# Fitting an antibody Fv to a Tenacibaculum lipocalin-like protein

This site on a lipocalin-like domain-containing protein from Tenacibaculum poses a problem of mixed chemistry. Aromatic and aliphatic side chains lie among glutamates, aspartates and lysines, so a binder must cover greasy surface without burying charges that have no partner.

Target sequence: MKRVIILLFLMLGTTSLSYSQELKTLVSGKWFVDSMKIGDEKFEFSDGKNWLELSPDGRYQVMMSNKEESGTWKLIAGAKELEFDNESFEENLKIEKITETMLLVSARNKETIYTMWLKK

Starting Fv: VH: QVHLVQSGAEVKEPGSSVTVSCKASGGSLSNYVISWVRQAPGQGLEWMGGIDVDSGTTTSAQRFQGRVTFTADESTTTVYMDLSSLRSDDTAVYYCARSLTFTLLKSLRDGFSVFLSWGQGTLVTVSS VL: EIVMTQSPATLSLSSGERATLSCRASRSIDSRVAWYQQKPGQAPRLLIYDASIRPTGFSARFAGSGSGTEFTLTISSLQSEDSAIYYCQQYYDTPSLTFGQGTKVEIK

All structures and outcomes here are computed by a model, not measured in an assay. Numbering runs sequentially along each chain, not by an antibody scheme. Each design is compared with the incumbent, the best so far. Initially that is the starting Fv, which the model cannot place reliably on the target.

## VH F112->S + VL R54->S

Serines replace an aromatic residue in CDR-H3 and a positive charge in CDR-L2, neither with known contacts. Predicted affinity is essentially unchanged. The binding position stays uncertain, and the starting Fv remains the incumbent.

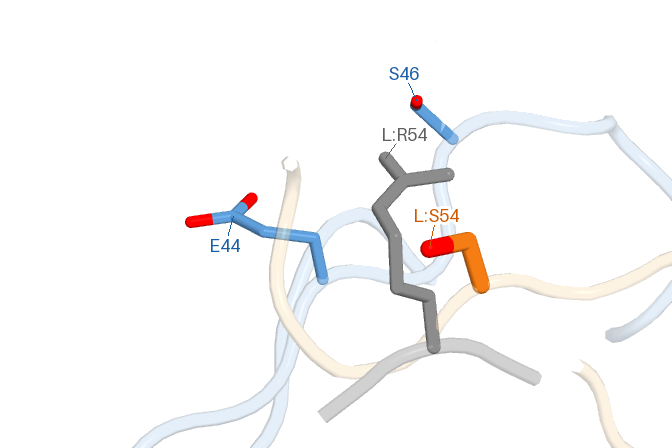
VL R54->S near target E44 and S46, with the old side chain gray, the new one orange and target residues blue. In every panel, a dashed line is a polar contact in that particular model; the discussion ignores those that don't recur across predictions.

## VH K106->Y

This CDR-H3 lysine, with no established partner, becomes an uncharged aromatic residue. The substitution is predicted to impair binding and is dropped. Losing a positive charge may matter on an acidic target, but there is no dependable structure to confirm it.

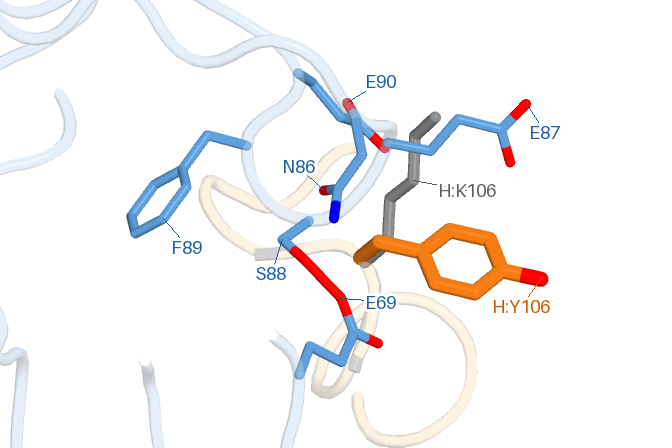
VH K106->Y with target E69, E87, S88, F89 and E90.

## VL I53->N

A hydrophobic CDR-L2 residue, its contacts unknown, turns polar. The modelled interface neither improves nor deteriorates. The Fv still finds no settled position, and the incumbent stands.

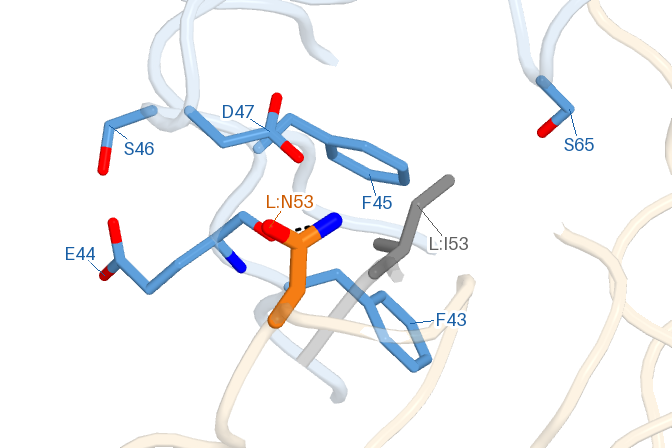
VL I53->N with target F43, E44, F45 and S65.

## VH L104->M + VL R32->P

A CDR-H3 leucine becomes a more flexible methionine and a CDR-L1 arginine becomes proline; neither original has assignable contacts. Predicted affinity stays about level, so neither is kept. VH M104 does settle against target F89, L93, Y114, T115 and M116, suggesting a patch that accepts a greasy side chain. VL P32 makes no lasting contact.

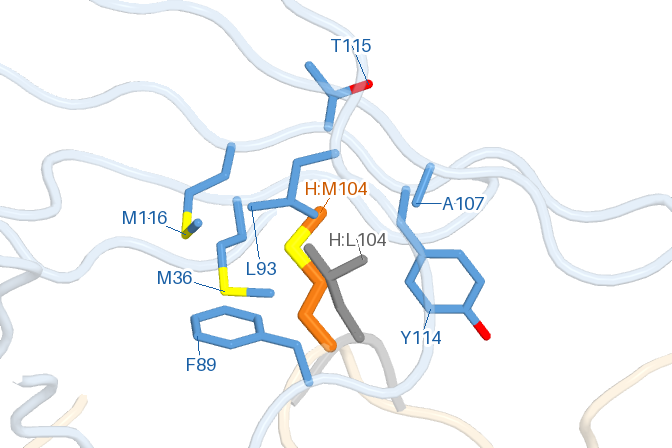
VH L104->M with target F89, L93, Y114 and M116.

## VH T101->V + VL I53->V + VL P55->D

CDR-H3 loses a hydroxyl, while CDR-L2 loses a methylene and trades a proline for an acid. None of the old residues has a known partner. Predicted binding holds steady, the placement remains unresolved, and all three are set aside.

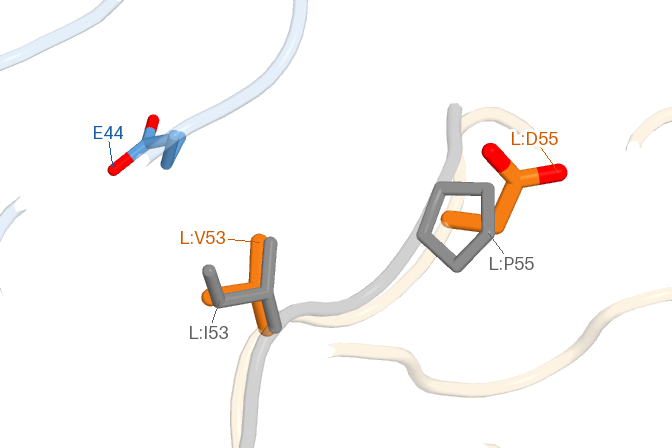
VL I53->V + VL P55->D near target E44, with the old binder laid onto the new pose.

## VH F112->Y

The CDR-H3 phenylalanine, still without defined contacts, gains a hydroxyl. This makes no appreciable difference to predicted affinity. No reliable complex emerges, and the starting Fv stays the incumbent.

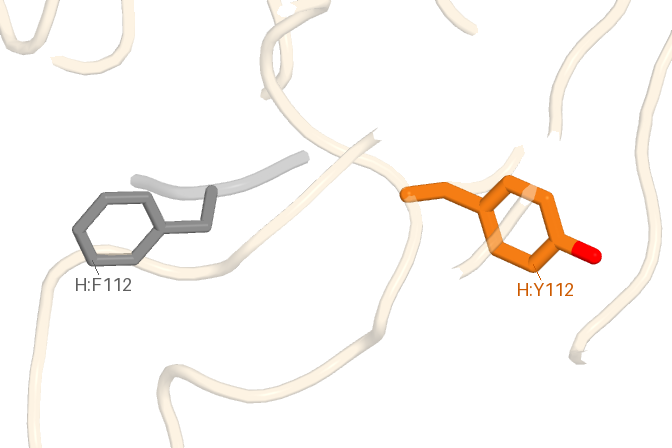
VH F112->Y, with the old binder laid onto the new pose and no target residue close enough to draw.

## VH L108->G + VL I53->V + VL P55->G

Glycines enter CDR-H3 and CDR-L2 alongside the valine tried earlier, all at positions with no established contacts. The modelled interface improves, and this design becomes the incumbent.

The Fv now has a defined position, with VL V53 against target E44. Neither glycine touches the target consistently, so they may act by letting their loops adopt new shapes. The valine brought no gain in its earlier combination, and no single substitution can take the credit.

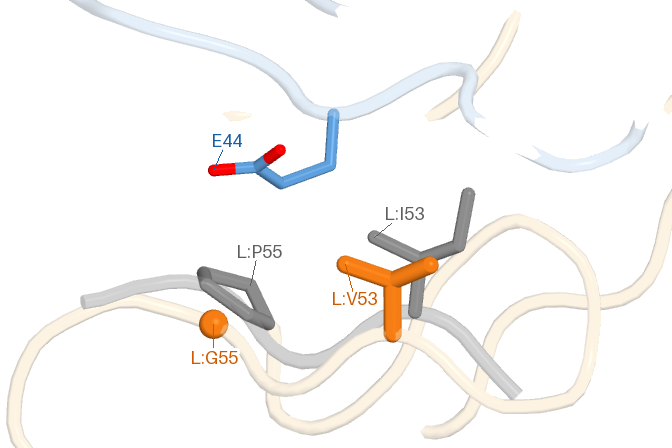
VL I53->V + VL P55->G near target E44, with the old binder laid onto the new pose.

## VH S113->G + VL Y49->F

VH S113, in CDR-H3, has no stable target contact. Framework residue VL Y49 lies against target F43 and hydrogen-bonds to the backbone of target E44. Predicted affinity is higher with the pair, and both are carried forward.

VL F49 keeps the contact with target F43, VH G113 makes none, and the Fv shifts. VH R98 exchanges a salt bridge with target E41 for a hydrogen bond to target T112, while VL R32 gains one to the backbone of target S65. Removing the hydroxyl may permit a better overall fit, though the glycine could also be responsible.

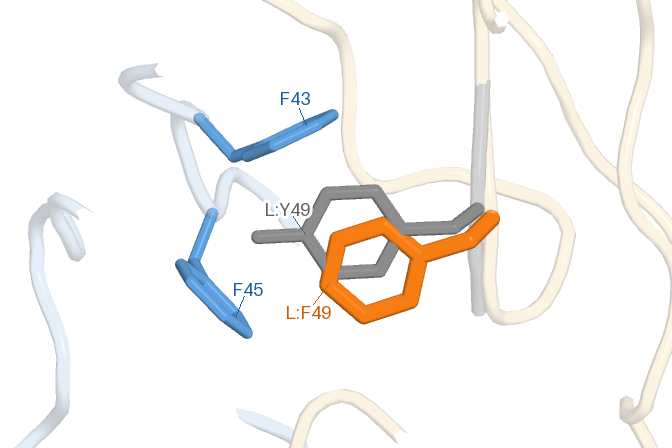
VL Y49->F with target F43 and F45, the old binder laid onto the new pose.

## VL D50->L + VL V53->T

In CDR-L2, VL D50 hydrogen-bonds to target S65, and VL V53 now rests on target F43 and F45. The modelled interface deteriorates sharply, so the incumbent is retained.

VL L50 still touches target S65 but cannot hydrogen-bond through its side chain. VL T53 reaches the same two rings, but brings a hydroxyl to a nonpolar surface. Either mismatch could be costly, and VH F102 and VL L46 also lose contact with target F43.

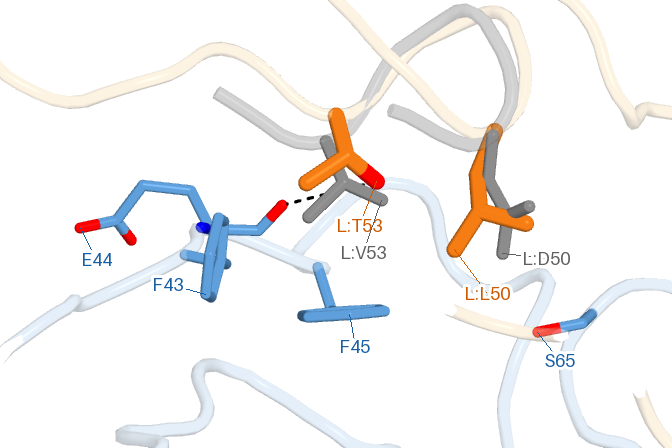
VL D50->L + VL V53->T with target F43, E44, F45 and S65.

## VH L100->R + VL R54->W

VH L100, in CDR-H3, only grazes target I38 and Y114. VL R54 holds target E44 by both a salt bridge and a backbone-to-backbone hydrogen bond. Predicted affinity is much lower, and both substitutions are discarded.

The model can no longer place the Fv reliably. Tryptophan cannot form the salt bridge, and the new arginine may bring charge against hydrophobic surface. Replacing VL R54 with serine seemed harmless earlier, perhaps because that Fv had no settled interface to lose.

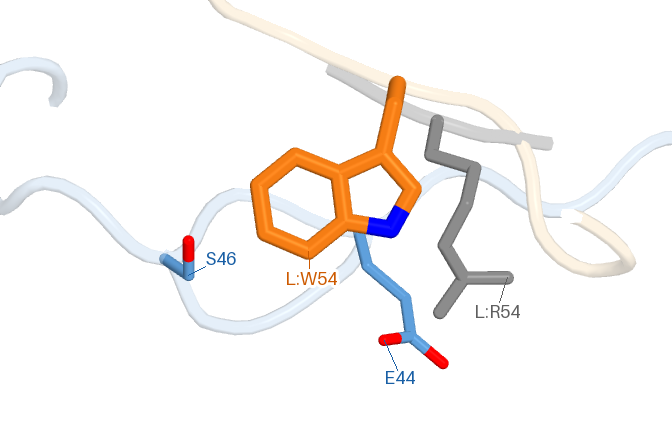
VL R54->W with target E44 and S46.

## VH F102->P

The CDR-H3 phenylalanine packs against target I38 and F43. Proline here is predicted to improve binding greatly, making this design the incumbent.

VH P102 merely brushes target M36, I38, S65 and Y114. Elsewhere, VH L104 gains target A107 and VL F49 gains target I38, although VH S107 loses a backbone hydrogen bond to target K67. Proline probably restrains the loop in a useful shape, and removing the large ring may let neighbors fit more closely. This lone substitution shows that a residue can help while touching little itself.

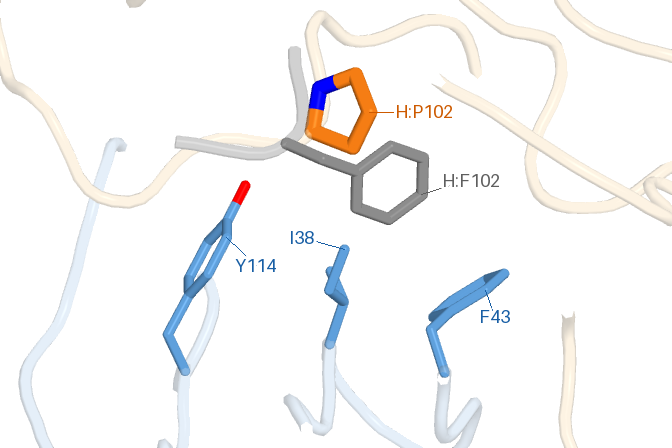
VH F102->P with target I38, F43 and Y114.

## VH L105->E + VH K106->N + VL G55->F

In CDR-H3, VH L105 covers target V62, M64, S88 and F89. VH K106 forms a salt bridge with target E87, pairs backbones with target S88 and leans on target F89. VL G55, in CDR-L2, lightly touches target K42 and F43. Predicted affinity falls steeply, and the incumbent stays.

VH E105 and N106 make no persistent contacts, and VH L104 loses target F89, A107 and Y114. VL F55 reaches target E41 and F43 without compensating. Putting an acid on a greasy patch while removing the adjacent positive charge probably dislodges this stretch of CDR-H3.

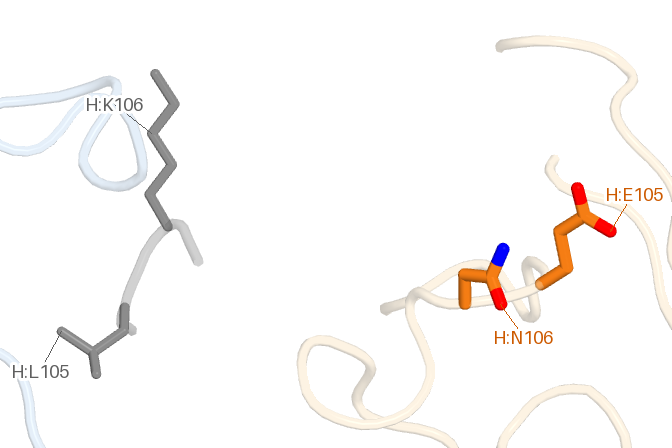
VH L105->E + VH K106->N, with the old binder laid onto the new pose and no target residue close enough to draw.

## VH K106->Y + VH S107->W + VL R32->Q

VH K106 engages target E87, S88 and F89, its neighbor VH S107 hydrogen-bonds to target E69, and VL R32 bonds to the backbone of target S65. Together the substitutions are predicted to impair binding severely, and none is kept.

The Fv shifts. VH Y106 touches target S88 and F89 without the salt bridge, and VL Q32 has no stable contact. VH W107 lands on target M36, I38 and Y114, possibly displacing VH L104, which again loses its hold. Blame cannot be divided, but every design replacing VH K106 fares worse, consistent with a need for its charge.

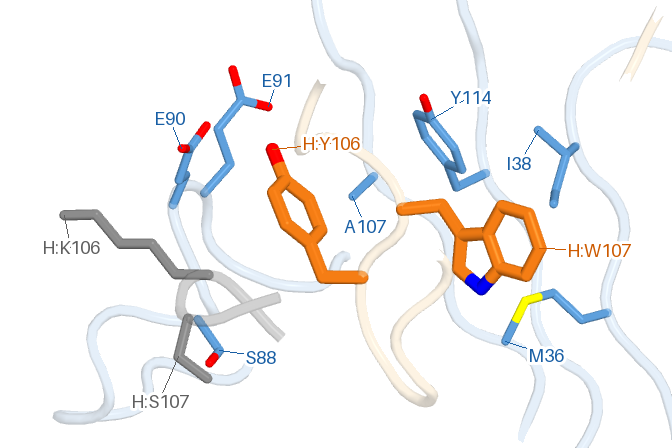
VH K106->Y + VH S107->W with target M36, I38, S88 and Y114, the old binder laid onto the new pose.

## VH P102->F + VL F49->Y

Both positions return to their starting residues. VH P102 has only glancing contacts, while VL F49 packs against target I38, F43 and F45. The modelled interface deteriorates markedly, leaving the incumbent in place.

VH F102 contacts target F43 and F45 and makes a backbone hydrogen bond to target S65. VL Y49 touches target F45 and regains its bond to the target E44 backbone, but loses target I38 and F43. Extra hydrogen bonds thus guarantee nothing. Losing the proline could explain the drop, so the tyrosine's share is uncertain.

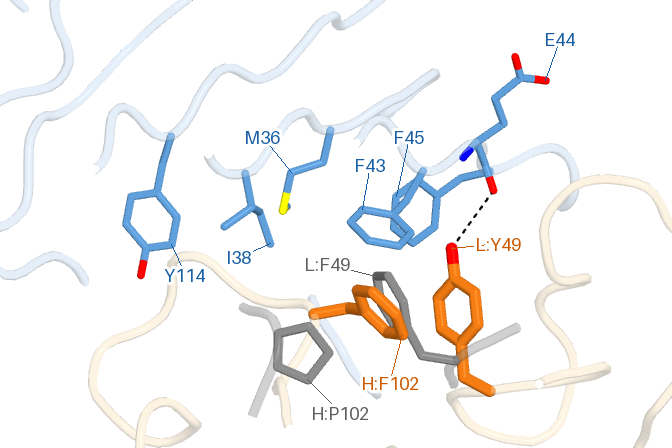
VH P102->F + VL F49->Y with target I38, F43, E44 and F45.

## What the predictions favor

The best design carries VH F102->P + VH L108->G + VH S113->G + VL Y49->F + VL I53->V + VL P55->G. Its predicted affinity is far higher than the starting Fv's, and its interface is modelled with confidence.

Final Fv: VH: QVHLVQSGAEVKEPGSSVTVSCKASGGSLSNYVISWVRQAPGQGLEWMGGIDVDSGTTTSAQRFQGRVTFTADESTTTVYMDLSSLRSDDTAVYYCARSLTPTLLKSGRDGFGVFLSWGQGTLVTVSS VL: EIVMTQSPATLSLSSGERATLSCRASRSIDSRVAWYQQKPGQAPRLLIFDASVRGTGFSARFAGSGSGTEFTLTISSLQSEDSAIYYCQQYYDTPSLTFGQGTKVEIK

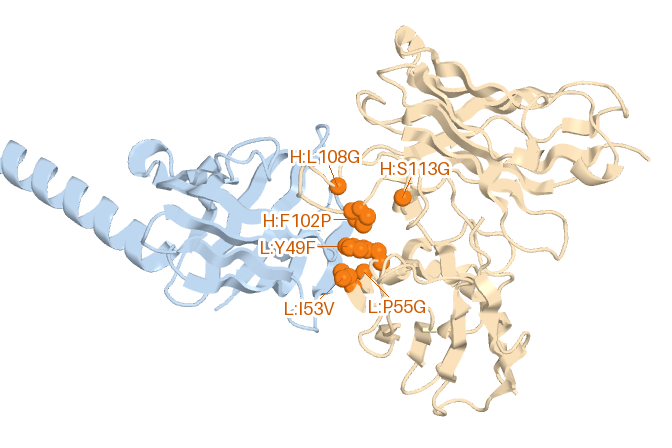
The final complex, with the target pale blue, the binder pale orange and side chains that differ from the start as orange spheres.

The predictions favor nonpolar side chains on two hydrophobic patches. VH L104 and L105 cover the one formed by target V62, M64, F89, A107, Y114 and M116. VL L46, F49 and V53, with VH L116, cover the one around target I38, F43 and F45.

Around these, the model favors positive charges facing acids: VH K106 with target E87, VH R109 with target E90, and VL R54 with target E44. Small polar residues supply hydrogen bonds, VL D50 to target S65 and VH S107 to target E69, while the backbones of VL R54 and T56 pair with target E44 and K42. Proline at VH 102 has the clearest individual support; the glycines arrived only in combinations.

The predictions disfavor polar or charged groups on the greasy patches, removal of the salt-bridging residues, and bulky aromatics at VH 102, 106 or 107, although most of that evidence comes from combined substitutions.